# Reading a nanobody interface with small nuclear ribonucleoprotein E

The starting design is a 122-residue nanobody (VHH) with no reliably modelled position on its target, small nuclear ribonucleoprotein E, a member of the spliceosomal Sm ring. All structures and binding outcomes here are computed; none has been measured.

Target sequence: MSKKVQKVMVQPINLIFRYLQNRARIQIWLYEQNNLRIEGHIIGFDEYMNLVLDDAQEVHVKNKTKKQLGRILLKGDNITLIQNVAT

Starting design: DVQLVESGGGLVQPGGSLRLSCAASGFTSSLYGQGWFRQAPGKEREFIGAIIISSGSTFYAVSEKGRFTISRDNSKNTLYLQMNSLRPEDTAVYYCAAARGFSLEERLMTYWGQGTLVTVSS

Predicted complex (target, then binder):
């Protein structure tokens, strides 16, 4: 029972791993930010869910504009939601 | 403060198999991910596959699907690459790499071994 619960708690990082594996383009919602999001591809991560994103974009939700950021590091404690971007 | 040493390379016939080893030493408790890369003559180094040390989760480059298997013996701090159905185009220097995170990108790897040569020829 407790080991199965611990495996379930590791599963959020398994989702990050799958996004990296599939080269998925994702959108990231930021802590205390409702108008600014980050998009990109995960090319690296660690056990604290810090992410290295490539081809990253700053997404301004209200204006529907994007600003190119290139390669960035995003600290995991700034992340509230990660979702796949629909093709 | 981490050293990686590859071994197991050599000459093998097409269709054959070979198992590479990568022994890690030093401050290995800092490592989160390890991976295998290779570099054929005149080509850029390419990613083969990687593993998350704590969970054993593996990822492979699409081109290597089904022929190569990555495993790790954590008690020996040793990473393995089992290569099957080898072809002449698999001839390359094979490198082990490690990092405090997980990545497919060679430039995000912190530690590298010296490489071990695999030659696939009849």
């Amino acid at each position: 029972m407790s080991k199965k619960v611990q495996k379930v708690m590791v599963q959020p990082i398994n989702l990050i791993f799958r996004y990296l594996q599939n080269r998925a383009r994702i959108q990231i919602w930021l802590y205390e930010q409702n108008n600014l999001r980050i998009e990109g591809h995960i090319i690296g991560f660690d056990e604290y869910m810090n992410l290295v994103l490539d081809d990253a974009q700053e997404v301004h939700v209200k204006n529907k504009t994007k600003k190119q950021l290139g390669r960035i590091l995003l600290k995991g404690d700034n992340i509230t939601l990660i979702q796949n971007v629909a093709t | 403060d981490v050293q990686l040493v590859e071994s197991g390379g050599g000459l093998v016939q097409p269709g054959g198999s070979l198992r590479l080893s990568c022994a890690a030493s030093g401050f290995t408790s800092s490592l989160y991910g390890q991976g295998w890369f290779r570099q054929a003559p005149g080509k850029e180094r390419e990613f083969i596959g990687a593993i998350i040390i704590s969970s054993g989760s593996t990822f492979y480059a699409v081109s290597e699907k089904g022929r190569f298997t990555i495993s790790r013996d954590n008690s020996k701090n040793t990473l393995y690459l089992q290569m099957n159905s080898l072809r002449p185009e698999d001839t390359a220097v094979y490198y082990c790499a490690a990092a405090r995170g997980f990545s497919l990108e060679e430039r995000l790897m912190t530690y590298w071994g010296q490489g071990t040569l695999v030659t696939v020829s009849s």

Residues are numbered sequentially along each chain, not by an antibody scheme. Each variant changes the binder and is compared with the running best, initially the starting design.

## F102D

What happens when aspartate replaces phenylalanine at CDR3 position 102?

Prediction: Predicted affinity decreases, and the starting design stays. The change trades a hydrophobic ring for a negative charge, but neither design has a dependable pose, so contacts cannot explain the result.

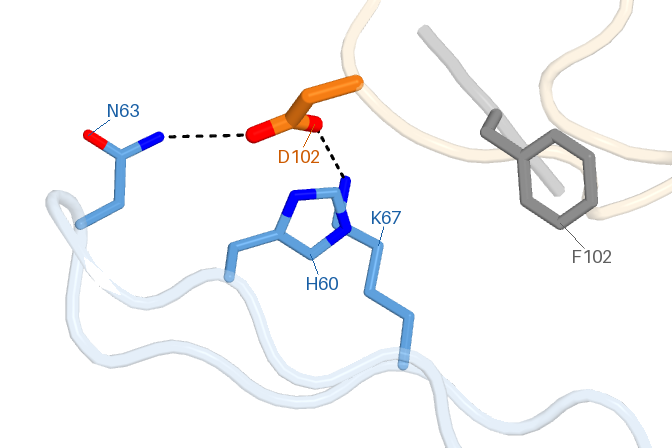
F102D near target H60, N63 and K67, with the old binder overlaid on the new pose, the old side chain gray, the new one orange and target residues blue. Only one of the repeated predictions is pictured each time, with dashes for its possible hydrogen bonds; the text follows the consensus of the predictions, so the two can differ.

## Y32R

How does arginine compare with tyrosine at CDR1 position 32?

Prediction: Arginine decreases predicted affinity and is dropped. A flexible, positive side chain replaces an aromatic one, but with both poses uncertain, the cause remains open.

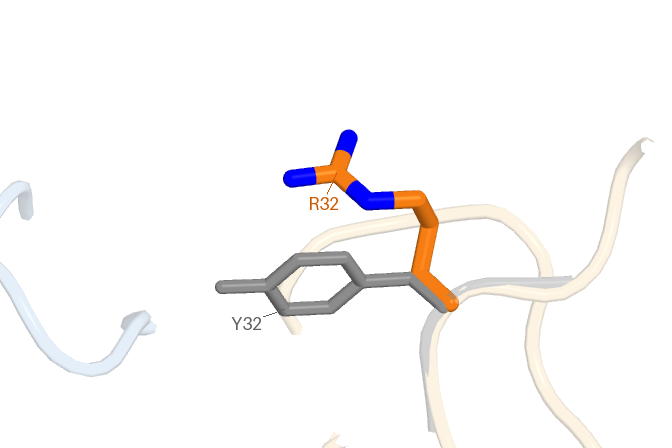
Y32R, with the old binder overlaid on the new pose and no target residue close enough to draw.

## Y32F/E105D/R107E

What follows from removing a hydroxyl in CDR1 while shortening an acid and reversing a charge in CDR3?

Prediction: Predicted affinity increases, and this variant becomes the running best. A defined pose emerges, with binder F32 against target F45, D46 and E47. Binder D105 and E107 both form salt bridges with R71 in a target loop. The charge reversal plausibly turns repulsion into attraction, but the changes arrive together, so none can take the credit alone.

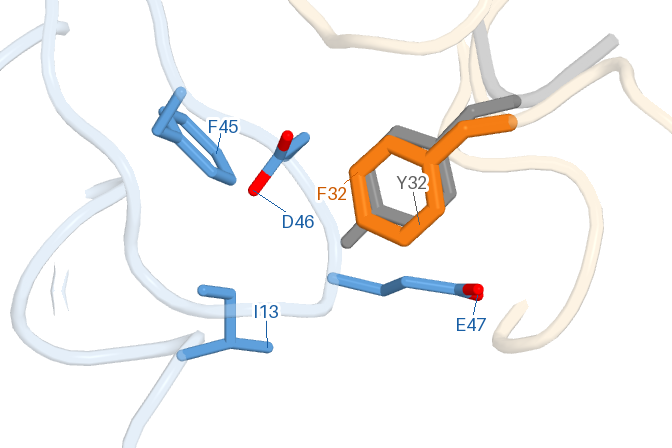
Y32F beside target I13, F45, D46 and E47.

## F102Y/E107Q/L108W

How does CDR3 respond to an added hydroxyl, a neutralized acid and a bulkier hydrophobic residue?

Prediction: There is a large decrease in predicted affinity, so the running best stands. In that design, binder F102 nestles against target F17, L20 and F45, and shares a backbone-to-backbone hydrogen bond with F45. Binder E107 pairs with target R71, while binder L108 covers target I43 and V52. The variant has no reliable pose; crowding and lost charge pairing could both contribute.

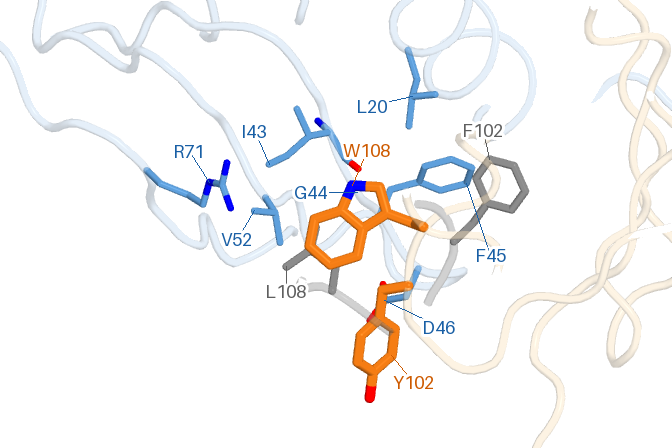
F102Y and L108W among target L20, I43, F45, V52 and R71.

## G101L

What does leucine do in place of glycine at CDR3 position 101?

Prediction: Predicted affinity increases greatly, and G101L is carried forward. Glycine only grazes target F45 and D46, whereas leucine rests against both. The new side chain probably fills space over this target strand, and may also make the binder loop less flexible.

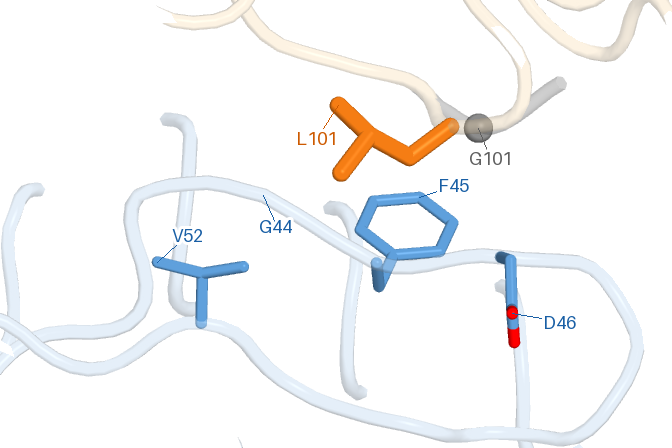
G101L with target G44, F45, D46 and V52.

## F59Y

What is the effect of adding a hydroxyl to the ring at CDR2 position 59?

Prediction: Predicted affinity is about the same, and the running best keeps F59. Phenylalanine contacts F17 and Q21 on the target helix, while tyrosine retains only F17. The ring's contact with Q21 therefore seems to contribute little.

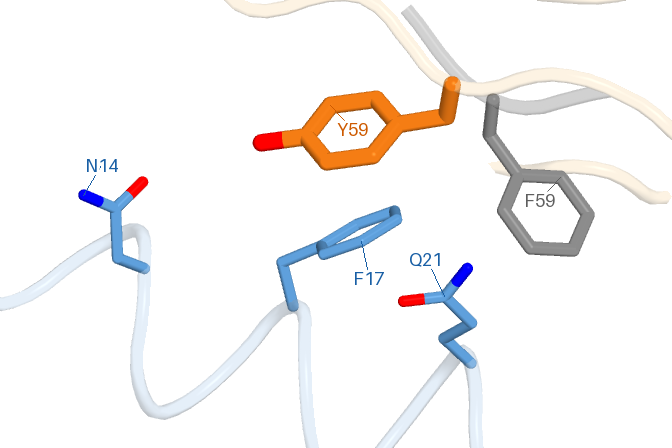
F59Y near target N14, F17 and Q21.

## L108I

How does leucine's isomer fare at CDR3 position 108?

Prediction: With isoleucine, predicted affinity decreases, so L108 stays. Leucine lies against target I43 and V52, but isoleucine merely brushes V52. Branching closer to the backbone apparently fits this hydrophobic strand surface less well, despite the equal size.

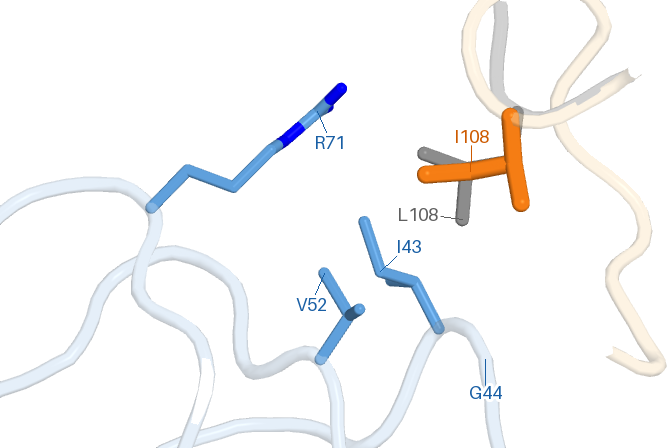
L108I with target I43, G44, V52 and R71.

## F32N

What happens with asparagine at CDR1 position 32?

Prediction: Predicted affinity decreases sharply, and the change is discarded. Binder F32 lies across target F45, D46 and E47, whereas the variant cannot be placed with confidence. A small polar amide probably cannot replace the ring's broad packing surface.

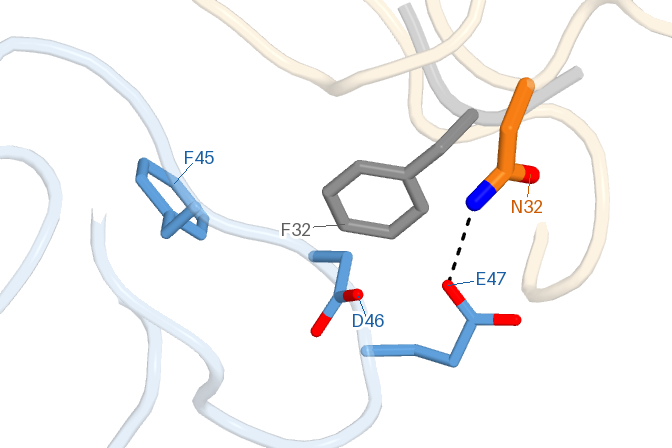
F32N beside target F45, D46 and E47.

## L108N

How does asparagine compare with the similarly shaped leucine at CDR3 position 108?

Prediction: A steep decrease in predicted affinity leaves the running best in place. Leucine's packing against target I43 and V52 gives way to an uncertain pose. Those nonpolar side chains offer an amide no hydrogen bonds, which likely makes it costly to bury.

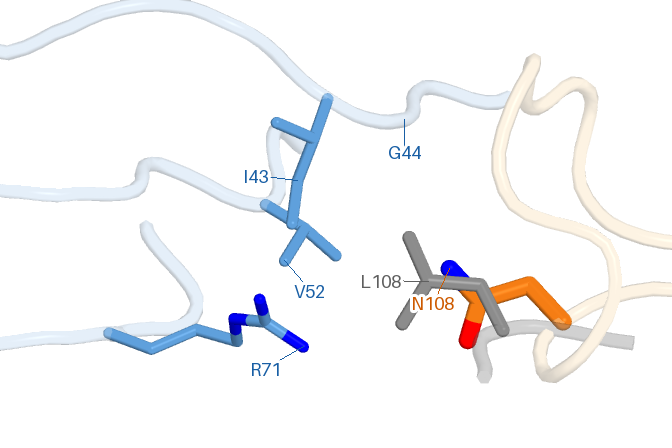
L108N near target I43, G44, V52 and R71.

## F32Y

What happens if CDR1 position 32 returns to tyrosine?

Prediction: Predicted affinity holds roughly steady, and F32 is retained. Either ring meets target F45, D46 and E47. Elsewhere, binder L101 loses its contact with target D46, and binder D105 its salt bridge with target R71, suggesting that neither interaction is essential.

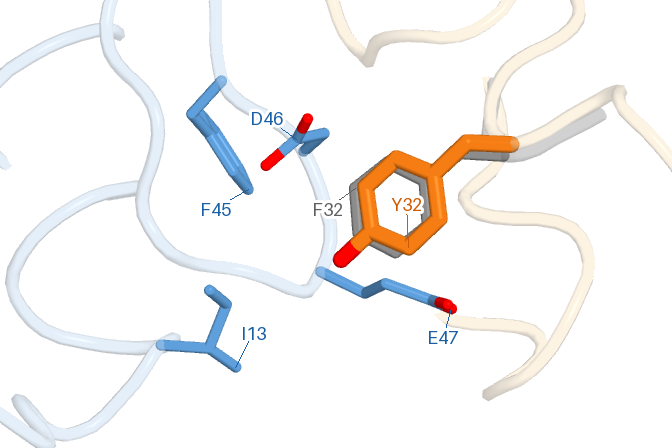
F32Y with target I13, F45, D46 and E47.

## L101R

What does a positive charge do at CDR3 position 101?

Prediction: It decreases predicted affinity, and leucine remains. Leucine touches target F45 and D46; arginine keeps F45 but forms no salt bridge with D46. Since F32Y loses the D46 contact without an evident cost, the likelier problem is a charged group beside a largely nonpolar surface.

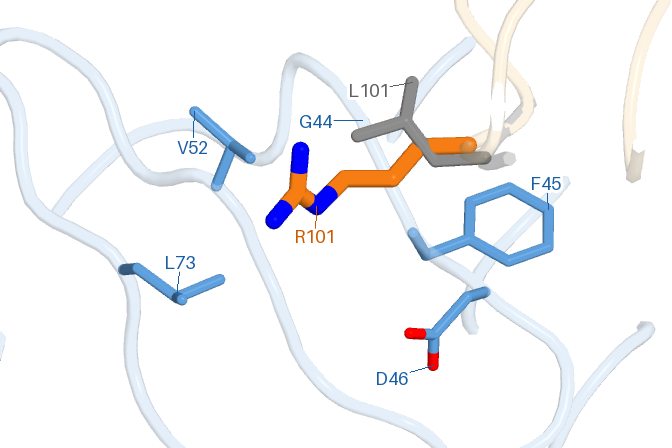
L101R among target G44, F45, D46, V52 and L73.

## F32A/L101R/E107Q

What results from alanine in CDR1 combined with arginine and glutamine in CDR3?

Prediction: Predicted affinity decreases greatly, and none of the changes is kept. No dependable pose remains. In the running best, binder F32 and L101 both cover target F45 and D46, and binder E107 pairs with target R71. L101R is unfavorable alone, but the shares of F32A and E107Q cannot be separated.

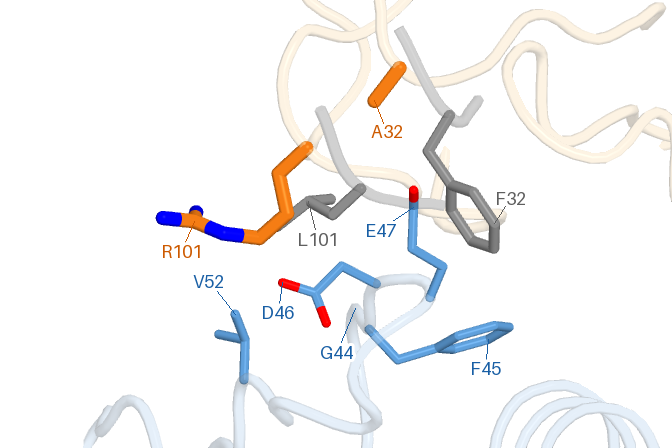
L101R and F32A near target G44, F45, D46, E47 and V52.

## T58P

How does the design respond to proline at CDR2 position 58?

Prediction: Predicted affinity is essentially unchanged, so T58 stays. Threonine and proline each make only glancing contact with target F17. This peripheral position appears to tolerate proline's backbone restriction without gaining from it.

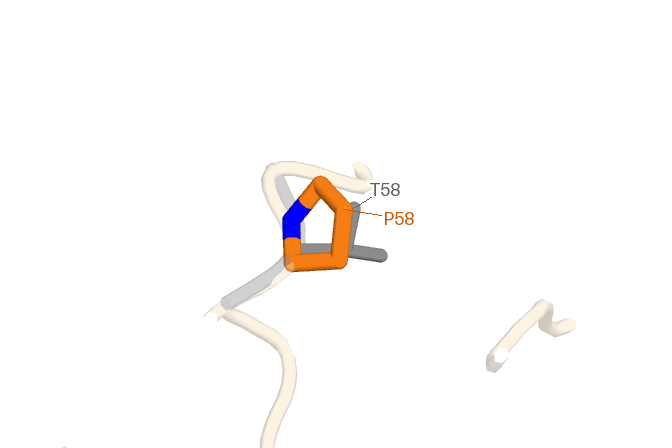
T58P, with no target residue near enough to be shown.

## I52F

What does an aromatic ring do in place of isoleucine at CDR2 position 52?

Prediction: The result is a large decrease in predicted affinity, and I52 is kept. Isoleucine contacts target F45; phenylalanine also reaches target I13, while binder L101 loses target D46. These contacts do not explain so large a loss, though the ring may crowd its neighbors around F45.

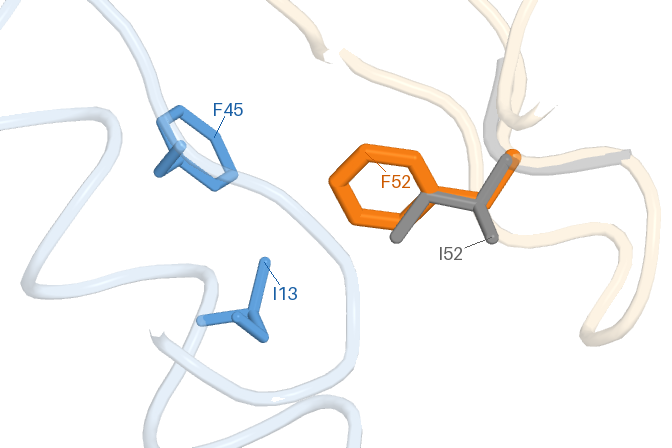
I52F beside target I13 and F45, with the old binder overlaid on the new pose.

## F59S

What happens when serine replaces the ring at CDR2 position 59?

Prediction: Predicted affinity increases, making this variant the running best. Phenylalanine leans on target F17 and Q21. Serine gives up F17 but stays against Q21 and hydrogen-bonds to it, which suggests that a short polar side chain suits this amide. The gain comes even though binder D105 loses its salt bridge with target R71.

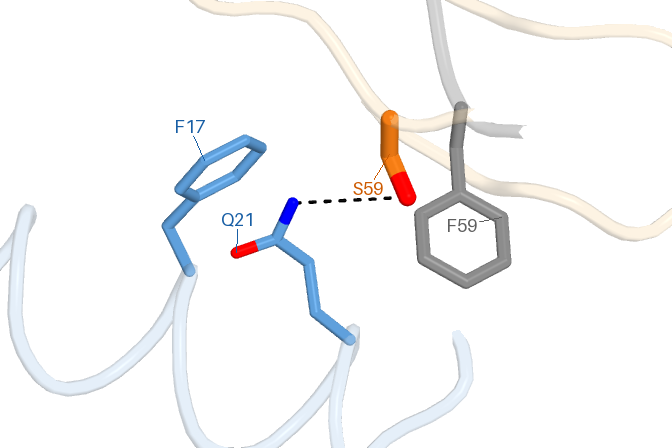
F59S with target F17 and Q21.

## L108G

What follows from removing the side chain at CDR3 position 108?

Prediction: Glycine decreases predicted affinity steeply and is not adopted. Where leucine covers target I43 and V52, glycine makes no lasting contact. The pose shifts, and binder L101 slips off target D46, suggesting that L108 helps anchor the whole loop.

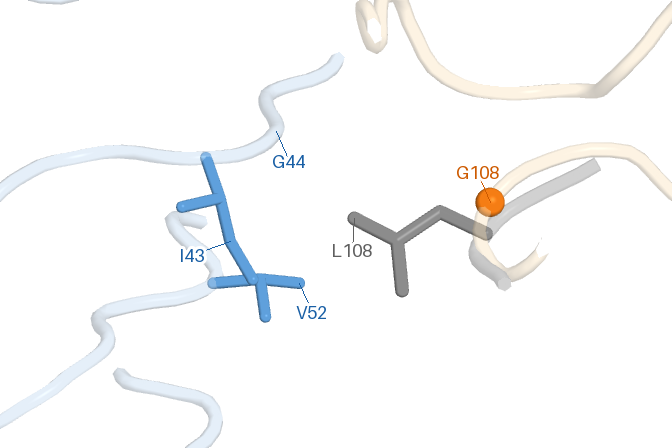
L108G near target I43, G44 and V52.

## F32L/L101P/D105L

How does leucine in CDR1 fare alongside proline and leucine in CDR3?

Prediction: Predicted affinity decreases sharply, leaving the running best as it is. Before the changes, binder F32 and L101 press against target F45 and D46, while binder D105 only skims target I43. Afterward, the pose is uncertain. Losing the ring or constraining CDR3 with proline could be responsible, but no change is isolated.

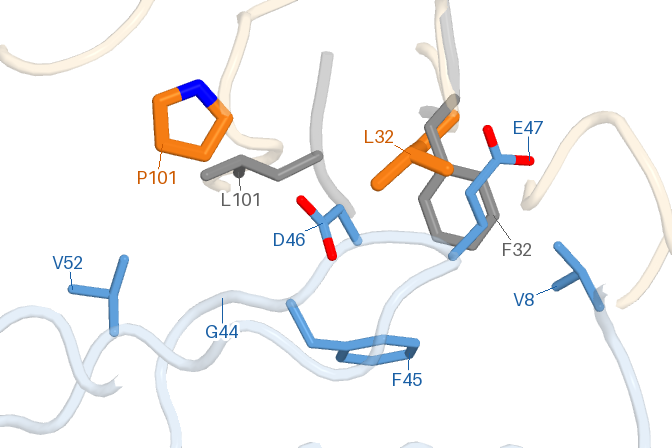
F32L and L101P overlaid on the earlier design's pose, near target F45, D46, E47 and V52.

## F32Y alongside S59

How does tyrosine at CDR1 position 32 fare now that the binder carries S59?

Prediction: Predicted affinity again stays about level, and F32 remains. Both rings contact target F45, D46 and E47, supporting the inference that the ring matters here and the hydroxyl makes little difference.

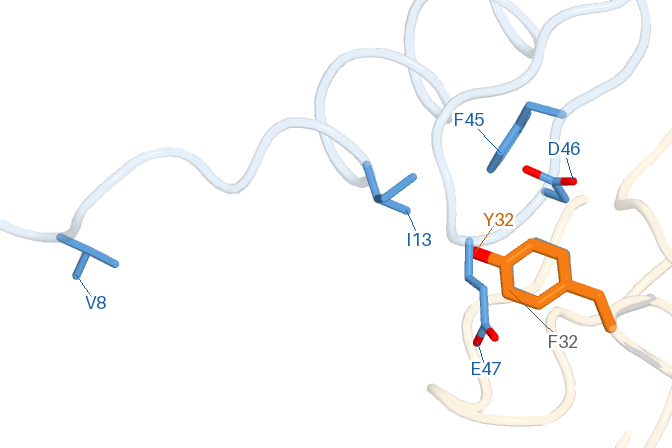
F32Y among target V8, I13, F45, D46 and E47.

## The final design

The overall best is Y32F/F59S/G101L/E105D/R107E, with a confidently modelled interface and far higher predicted affinity than the starting design.

Final sequence: DVQLVESGGGLVQPGGSLRLSCAASGFTSSLFGQGWFRQAPGKEREFIGAIIISSGSTSYAVSEKGRFTISRDNSKNTLYLQMNSLRPEDTAVYYCAAARLFSLDEELMTYWGQGTLVTVSS

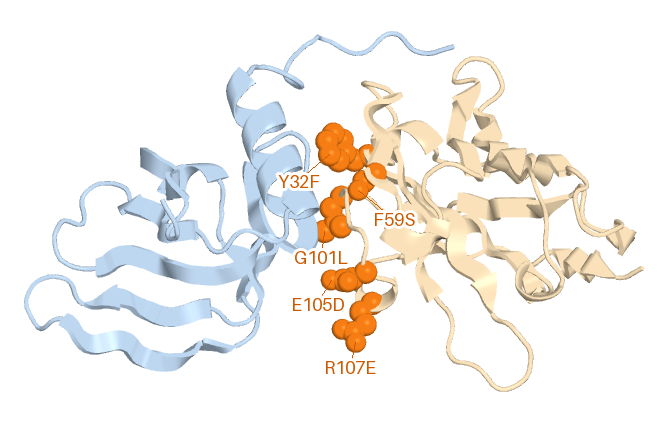
The whole final complex, with the target pale blue, the binder pale orange and side chains that differ from the start as orange spheres.

## What this target wants

The predictions favor hydrophobic packing around target F45, supplied by binder F32, I52, L101 and F102. Position 32 accepts phenylalanine or tyrosine, position 52 prefers isoleucine to phenylalanine, and position 101 prefers leucine to glycine or arginine. Over target I43 and V52, binder position 108 does best with leucine, apparently for both its shape and its nonpolar character.

Around this core, the predictions favor a small hydrogen-bonding residue at binder position 59, facing target Q21. An acid at binder position 107 pairs with target R71, although its contribution is never isolated, while the salt bridge from binder D105 appears dispensable. In the final model, binder S57 and L104 also rest on target F17 and L20 respectively. Hydrogen bonds link the binder's T58 backbone to target Q21, and binder F102 and S103 to the target backbone at F45 and I43.

The predictions argue against a small polar residue at binder position 32, an aromatic ring at 52, positive charge at 101, aspartate at 102, and a polar, missing or differently branched side chain at 108.